# Substitutions in an antibody Fv against CheW

The target is the CheW protein from Caldicellulosiruptor.

Target sequence: MEQYLIFRLADEHYGLNVNNIENIEKLMPITRVPHTKEYVKGVINLRGEIVPVIDLREKIGVEKEDFGEETRILIVNWKSEFKVGLIIDEVLDVVYLSKEDFDQATRDRNEFKFSIAKYNGLLINIINLEDVLFEKTEEV

Starting Fv, with the heavy and light chains each numbered sequentially: VH: EVQLVESGGGLVQPGGSLRLSCAASGLTLSDFDMSWVRQAPGKGLEWVSVFEDDGDTYNADSVKGRFTISRDNSKNTLYLQMNSLRAEDTAVYYCARIFFIPELDVWGQGTTVTVSS VL: DIQMTQSPSSLSASVGDRVTITCRASQSIGVLLNWYQQKPGKAPKLLIYATVNLKSGVPSRFSGSGSGTDFTLTISSLQPEDFAIYYCQELYSDSPLKTFGPGTKVDIK

Predicted complex (target, then binder):
């Protein structure tokens, strides 16, 4: 049983293990970096630390909403090695999920494969951070 | 562990050709932009060529028309075909992964190309 | 095209010294600058990205600062393993090929 942040990208629901999440921030000014992938929005100045920011909606290939009051930047720290901000549309809840909450089925979206969990009548696409940020090692 | 291992360097006469290989392990090359960077003896770093993950390529003006970067996804290997080699192409050639902003976060050990009569 | 310069081109220092290396861009690049370390006979390694961010595993004695045209790499207390050539690289060009600085060699005194 592990704790997950449940959030929205467009009209879809996603979950990420809280162990990966350092902070949740409101939007702040993003400085563009030229000639980067479309989903790399640039860098932010997070209290003197310069953190790269990606648009998770663009990375996964879901429809972008305009930024709004509910838009957040998830500050994630992958294996204490890499800190990056992930733009999401809305934080919904923090929940515990156990094996019983997971479906055997997976969902494919573009090049990504998500585990599916059931929460409060919703189907939640569970993100493995490494698979979204970096391509899977040793799997082709 | 992510590793890049270059090979294919050697001694070649001016006007000759070589093909460099960069074998990757711990990452899938097709998911990243990749590059070749060279360093002439006693000189600094020069970015030579880029293979973008979608298949687009870019070469520095100094090698345009002579060098061709390519990728074989089934072998997870990046290549640099070097034709019409010149003395100024003498260098250590590094394979490097281009990351988010864009930093070269993983480098191979390099392979040496010497162009001389 | 963006020209990058580094100063000094070389320096000698003792273990324990504070070392400062400067990188200058021919036009403002904001905070879009990386630093690389290259030890003798080895490939370069990413040290600092986006002016201030230490790559994972880089000792805290390394720090970066600056913005606009002037950037500084500082080693607060030089160690034997820090003798290397240090390169900066701009990230501002709207081109897949970014410019490296010419390098600064740090030698043991």
């Amino acid at each position: 049983m592990e704790q997950y942040l449940i959030f929205r990208l467009a009209d879809e629901h996603y979950g990420l293990n809280v162990n990966n999440i350092e902070n949740i921030e409101k939007l702040m000014p993003i400085t563009r970096v030229p000639h980067t992938k479309e989903y790399v929005k640039g860098v932010i100045n997070l209290r003197g630390e310069i953190v790269p920011v990606i648009d998770l909606r663009e990375k996964i290939g879901v429809e972008k909403e305009d930024f709004g009051e509910e838009t957040r930047i998830l500050i994630v720290n992958w294996k204490s090695e890499f800190k990056v901000g992930l733009i999401i549309d809305e934080v919904l809840d923090v929940v515990y999920l156990s094996k019983e909450d997971f479906d055997q089925a997976t969902r494919d979206r573009n090049e990504f494969k998500f585990s599916i969990a059931k929460y409060n009548g919703l189907l939640i696409n569970i993100i493995n951070l490494e698979d979204v940020l970096f391509e899977k090692t040793e799997e082709v | 562990e992510v590793q890049l291992v270059e090979s294919g360097g050697g001694l070649v006469q001016p006007g000759g050709s070589l093909r460099l290989s960069c074998a990757a392990s711990g990452l899938t090359l097709s998911d990243f932009d990749m590059s070749w960077v060279r360093q002439a003896p006693g000189k600094g770093l020069e970015w030579v060529s880029v293979f973008e993950d979608d298949g687009d390529t870019y070469n520095a003006d100094s090698v345009k028309g002579r060098f061709t970067i390519s990728r074989d996804n089934s072998k997870n290997t990046l290549y640099l075909q070097m034709n019409s080699l010149r003395a100024e192409d003498t260098a250590v050639y590094y394979c490097a992964r281009i990351f988010f902003i864009p930093e070269l976060d993983v480098w191979g050990q390099g392979t040496t190309v010497t162009v001389s009569s | 095209d963006i020209q990058m310069t580094q100063s000094p081109s070389s320096l000698s220092a003792s273990v324990g010294d504070r070392v400062t290396i400067t990188c200058r861009a021919s036009q403002s690049i904001g905070v879009l600058l990386n630093w690389y370390q290259q030890k003798p006979g080895k490939a370069p390694k990413l040290l600092i990205y986006a002016t201030v961010n230490l790559k994972s595993g880089v000792p805290s004695r390394f720090s970066g600062s600056g913005s606009g045209t002037d950037f500084t790499l500082t080693i607060s207390s030089l160690q034997p393993e820090d003798f290397a050539i240090y390169y900066c690289q701009e990230l501002y060009s709207d081109s897949p090929l970014k410019t490296f600085g010419p390098g600064t060699k740090v030698d043991i005194k």

All structures and binding effects here are model predictions, so experiments might show something different.

## 1. Heavy D31N and light D94E

The design carrying heavy D31N and light D94E comes out ahead of the starting Fv in the prediction. Heavy D31, in CDR-H1, sits near the like charge of target E111, whereas the neutral N31 rests against target F134 and E135. In CDR-L3, light D94 only grazes target P34 and H35. E94, one methylene longer, forms a salt bridge with target R32 and lies against P34.

Relief of repulsion and a new charge pair are both plausible benefits, but their shares cannot be separated. This design becomes the incumbent.

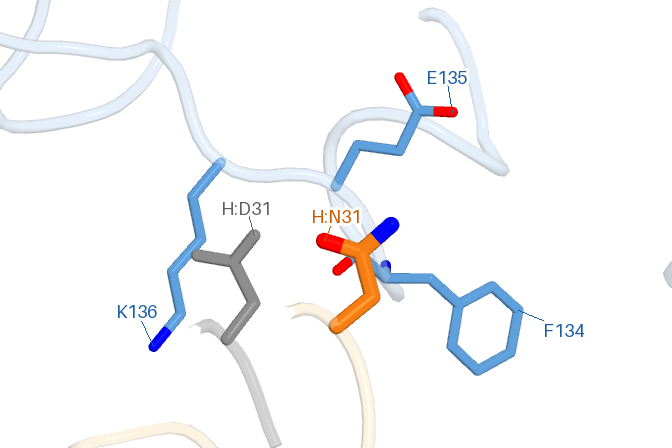
Heavy D31N beside target F134, E135 and K136, with the old side chain in gray, the new one in orange and target residues in blue. Throughout, dashed lines are the polar contacts of just the one model drawn; the text counts only contacts that most of the models share.

## 2. Heavy F100I

Heavy F100I is predicted to strengthen binding over the incumbent. This CDR-H3 position contacts target F82 and F134 with either side chain, so the differences lie nearby. Heavy F99 now reaches target W78 and light Y49 meets target F82, while light K98 loses its hydrogen bond to the backbone of target P34.

Isoleucine stays hydrophobic but takes less room than a ring, which may let its neighbors settle against the target's aromatic patch. The substitution is carried forward.

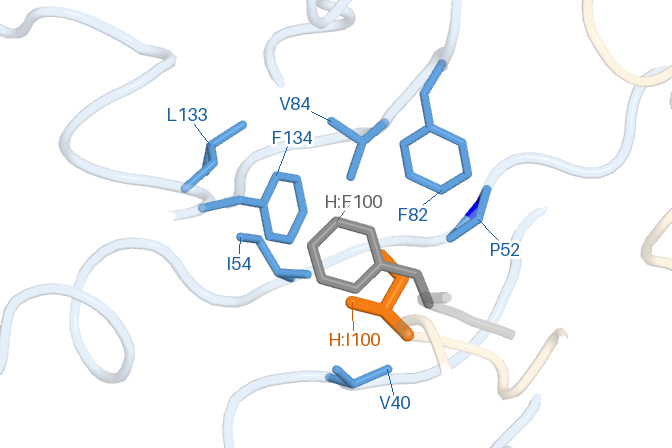
Heavy F100I among target V40, P52, I54, F82, V84, L133 and F134.

## 3. Heavy I98S

With heavy I98S, computed binding is essentially unchanged. Neither side chain at this CDR-H3 position makes a lasting contact with CheW, although the pose shifts. Heavy F32, D53 and D54 gain contacts with target F82, E135 and K37, respectively. In exchange, heavy N31 leaves target E135, heavy F99 leaves target W78, and the salt bridge from heavy D33 to target K37 breaks.

The gains and losses appear to cancel, and the incumbent keeps I98.

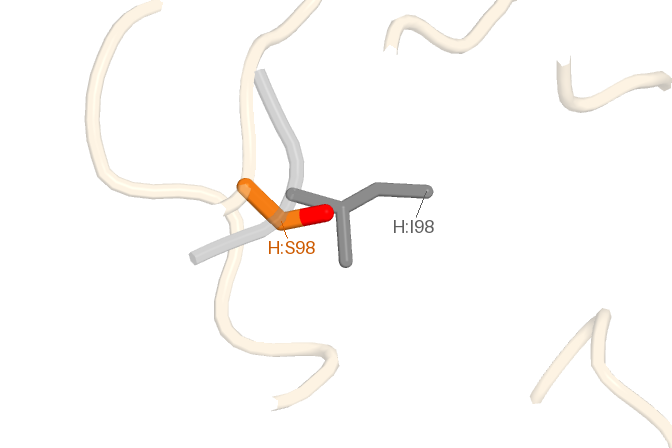
Heavy I98S, with the old binder laid onto the new pose and no target residue close enough to draw.

## 4. Heavy D33T and light L91I

Combining heavy D33T with light L91I gives a design expected to be a much weaker binder. Heavy D33, in CDR-H1, forms a salt bridge with target K37, while the uncharged T33 has no persistent partner. Heavy D54 pairs with the lysine instead, but contacts from heavy I101 to target P52 and from light S56 to target E81 disappear. Light position 91, in CDR-L3, only brushes target V33 and P34 as either residue.

Removal of the aspartate is the more visible explanation, though a β-branched isoleucine could also disturb CDR-L3. Neither substitution is kept.

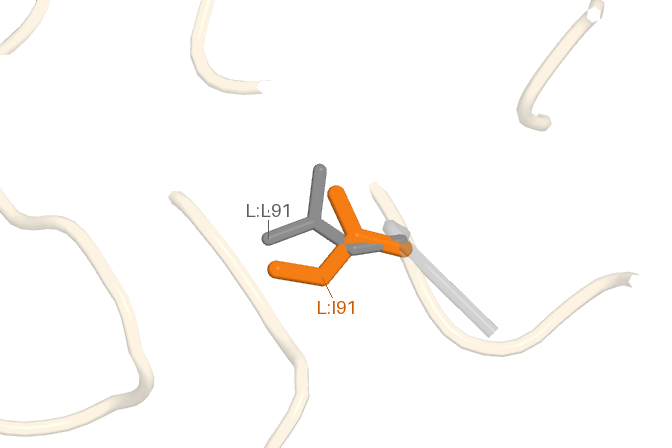
Light L91I, with no target residue near enough to be shown.

## 5. Heavy I100Y

Heavy I100Y underperforms the incumbent in silico. Isoleucine lies against target F82 and F134. Tyrosine keeps F82, exchanges F134 for target Y39 and V40, and hydrogen-bonds to the backbone of target L133. Heavy N31 also gains a hydrogen bond, to the backbone of target E135.

However, the contacts that arrived with isoleucine, heavy F99 with target W78 and light Y49 with target F82, are lost. Both are absent with phenylalanine too, suggesting that a ring here hinders its neighbors even when it makes new contacts of its own. I100 stays.

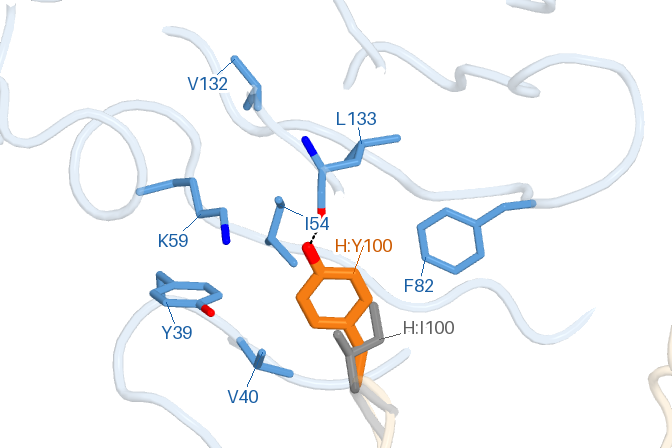
Heavy I100Y with target Y39, V40, I54, K59, F82, V132 and L133.

## 6. Light V52A

Computed binding goes down sharply with light V52A. The CDR-L2 valine leans on E49 and I50 in a target strand, and alanine no longer holds contact with either. Light K98 regains its hydrogen bond to the backbone of target P34, which evidently does not compensate.

As this is a lone substitution, it suggests that even a little nonpolar bulk over this strand matters a great deal. The incumbent retains V52.

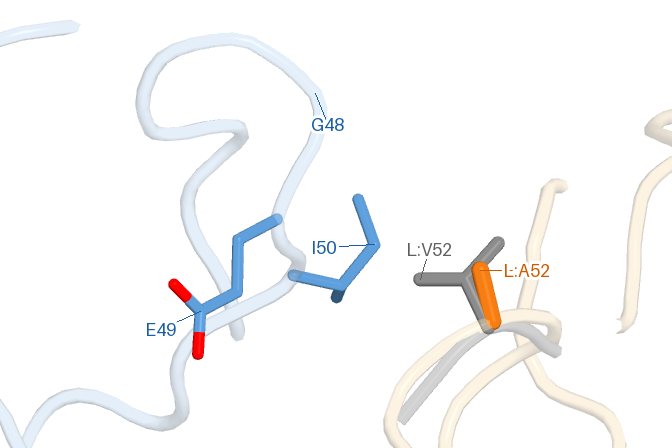
Light V52A next to target G48, E49 and I50.

## 7. Heavy F99I/E103W

The CDR-H3 pair heavy F99I/E103W comes out behind in the prediction. I99 touches the same target residues as phenylalanine: W78, F82 and F134. E103 only skims target F82, whereas W103 sits against both F82 and P52. Elsewhere, heavy I101 gains target V33, heavy I100 loses target F134, and heavy D53 comes up against the like-charged target E135.

That repulsion, the lost F134 contact or the missing ring at position 99 could outweigh the tryptophan's added surface. Both substitutions are dropped.

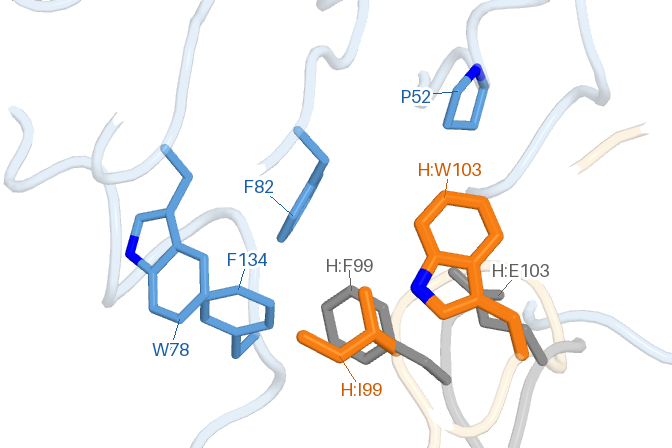
Heavy F99I/E103W with target P52, W78, F82 and F134.

## 8. Light Y49H

Light Y49H, a framework substitution, is predicted to weaken binding. Tyrosine lies against target F82, but histidine finds no stable contact, and heavy I101 also parts from target P52. The smaller, more polar ring probably covers this hydrophobic surface less well, so even a framework residue can be part of the binding site. Y49 remains in the incumbent.

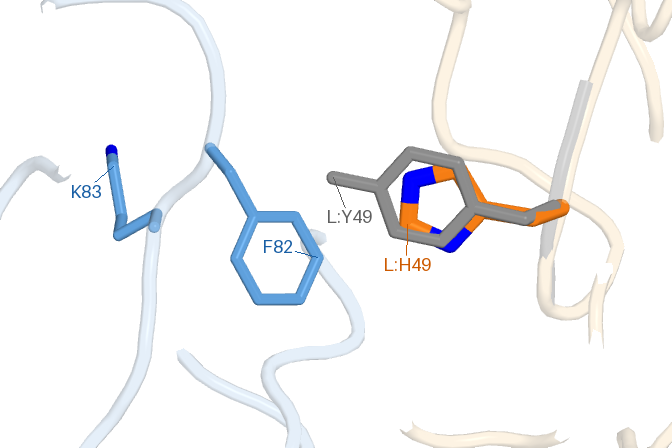
Light Y49H near target F82 and K83.

## 9. Light L32A/N53R

Light L32A/N53R falls far behind the incumbent in the prediction. Before the change, L32 in CDR-L1 contacts target V33, and N53 in CDR-L2 hydrogen-bonds to the backbone of target I50. Afterward, the Fv cannot be placed reliably on CheW, so there are no new contacts to interpret.

Trimming a hydrophobic side chain could be costly, as could replacing a short amide with a long, charged residue, but the cause is unresolved. Neither substitution goes forward.

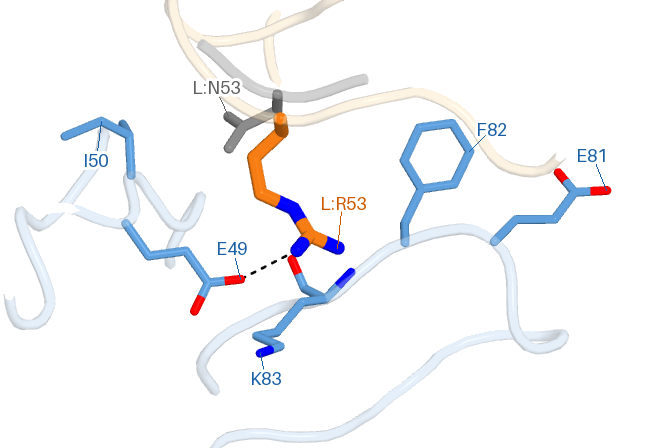
Light N53R with target E49, I50, E81, F82 and K83.

## 10. Heavy P102N and light Y92N

Computed binding goes up with heavy P102N and light Y92N. The CDR-H3 proline has no regular contact with CheW, while N102 hydrogen-bonds to the backbone of target P34 and H35. Light position 92, in CDR-L3, stays at the fringe of target P34. Heavy N31 gains a hydrogen bond to the backbone of target F134, heavy D53 forms a salt bridge with target K136, and heavy I101 meets target V33.

Unlike proline, asparagine can donate hydrogen bonds to an exposed loop backbone. That makes N102 the likelier contributor, though neither substitution is tested alone. Both enter the new incumbent.

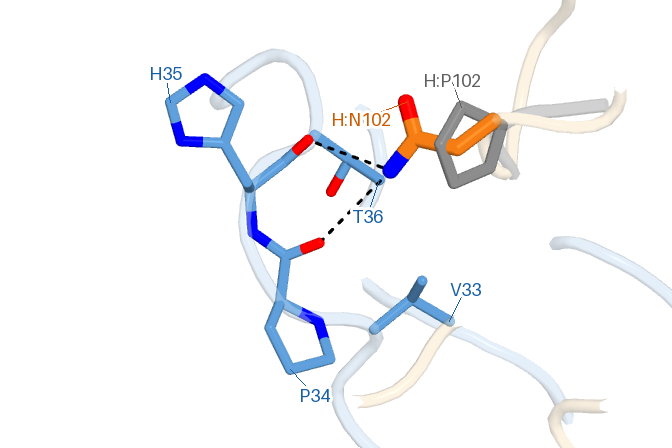
Heavy P102N alongside target V33, P34, H35 and T36.

## 11. Light S56N/P96R

Light S56N/P96R performs about level with the incumbent in silico. S56, in CDR-L2, rests on target E81, whereas N56 makes only glancing contact with target S80 and E81. In CDR-L3, arginine takes over proline's contact with target H35. Heavy E52 loses its hydrogen bond to that histidine, and heavy D53 loses its salt bridge with target K136.

The contacts do not explain why these losses cost so little. The incumbent is unchanged.

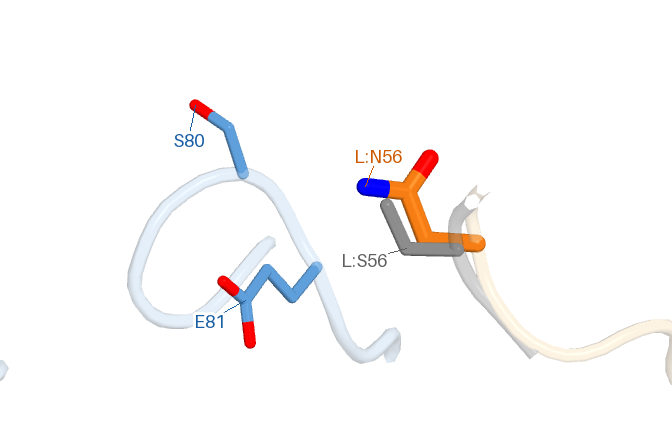
Light S56N beside target S80 and E81.

## 12. Light L91F/S93P

Light L91F/S93P is predicted to weaken binding greatly. Both CDR-L3 positions go from marginal to closer contact: F91 presses on target V33, and P93 sits against target P34 while its backbone hydrogen-bonds to target H35. Yet heavy E52 and Y58 both lose hold of H35, and the salt bridge between light E94 and target R32 is gone.

Added bulk and a more rigid backbone may reshape CDR-L3 at the expense of the existing network around this target loop. The pair is discarded.

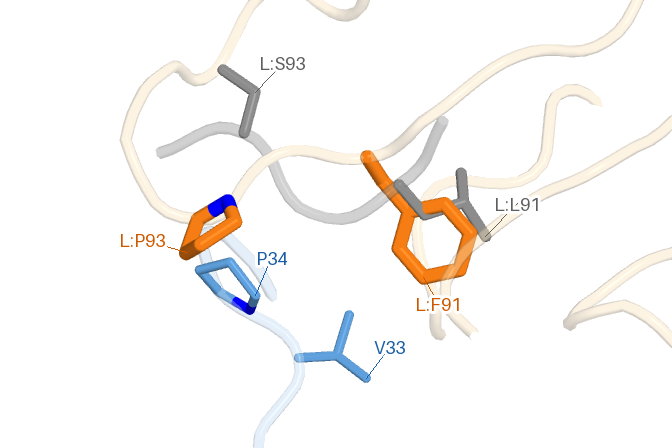
Light L91F/S93P with target V33 and P34.

## 13. Heavy F99N

The heavy F99N design is expected to be a weaker binder than the incumbent. Phenylalanine contacts target F82 and F134, while asparagine hardly reaches F82. Also lost are the hydrogen bond from heavy N31 to the target F134 backbone, the salt bridge from heavy D53 to target K136, and the contact of light Y49 with F82.

A small polar amide seems a poor match for this aromatic patch. Design 7 also fits a preference for phenylalanine, though it carries a second substitution. F99 is retained.

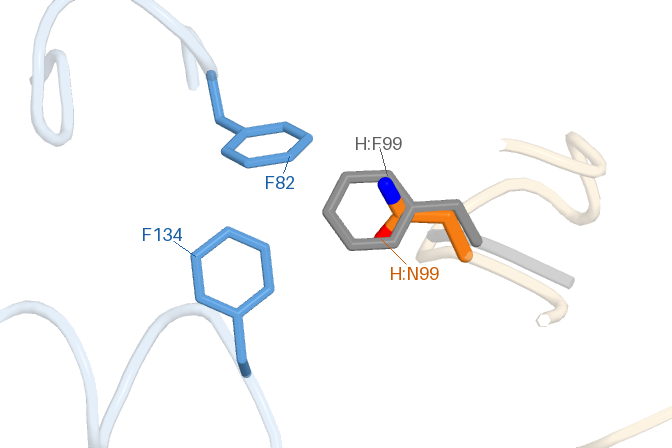
Heavy F99N near target F82 and F134.

## 14. Light S56D

Light S56D leaves computed binding about where it is. Serine and aspartate both rest against target E81. An acid beside a glutamate might be repelled, but no net penalty appears, perhaps because the charges can face solvent. Together with design 11, this suggests a tolerant position. The incumbent keeps S56.

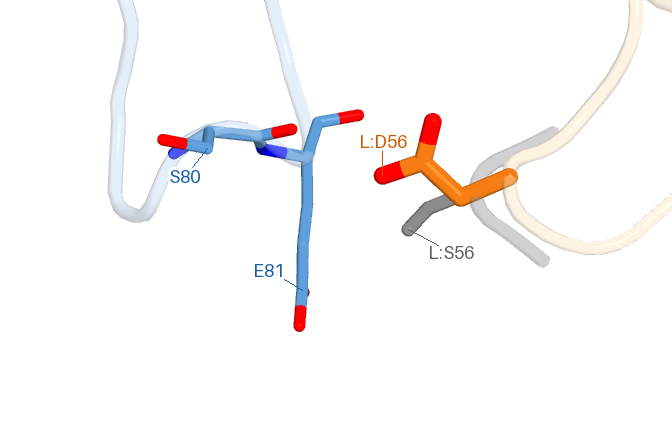
Light S56D next to target S80 and E81.

## The final design

Design 10 is the best overall, carrying heavy D31N/F100I/P102N and light Y92N/D94E. It is expected to be a much stronger binder than the starting Fv, and its interface is predicted with moderate confidence.

Final sequence: VH: EVQLVESGGGLVQPGGSLRLSCAASGLTLSNFDMSWVRQAPGKGLEWVSVFEDDGDTYNADSVKGRFTISRDNSKNTLYLQMNSLRAEDTAVYYCARIFIINELDVWGQGTTVTVSS VL: DIQMTQSPSSLSASVGDRVTITCRASQSIGVLLNWYQQKPGKAPKLLIYATVNLKSGVPSRFSGSGSGTDFTLTISSLQPEDFAIYYCQELNSESPLKTFGPGTKVDIK

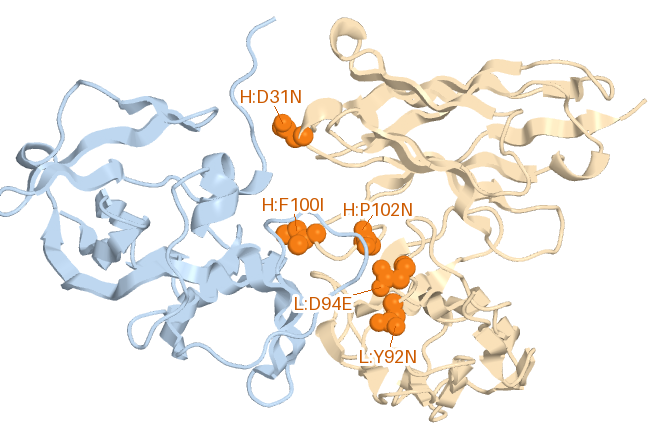
The final complex, with CheW in pale blue, the Fv in pale orange and side chains that differ from the start as orange spheres.

## What CheW wants from a binder

The predictions favor hydrophobic cover over target F82 and F134, with phenylalanine at heavy 99, isoleucine in preference to a ring at heavy 100, and tyrosine at light 49. At target I50 they favor the nonpolar bulk of light V52. Light N53 on the I50 backbone and light L32 on target V33 also look worth keeping, though they are only changed together.

Around these patches, the favored designs match charges and satisfy the target's backbone. Acids at heavy 33 and 53 face target K37, with D53 also reaching K136, and glutamate at light 94 reaches target R32. Neutral amides at heavy 31 and 102 hydrogen-bond to the backbone near target F134 and P34, respectively. Support for these polar choices comes from modelled contacts and paired substitutions, so their individual worth is less certain.

Heavy 98 and light 56 tolerate the substitutions tried. The predictions disfavor smaller or more polar residues at heavy 99, light 49 and light 52, as well as bulky substitutions that gain local contacts while displacing established ones around target H35 or the aromatic patch.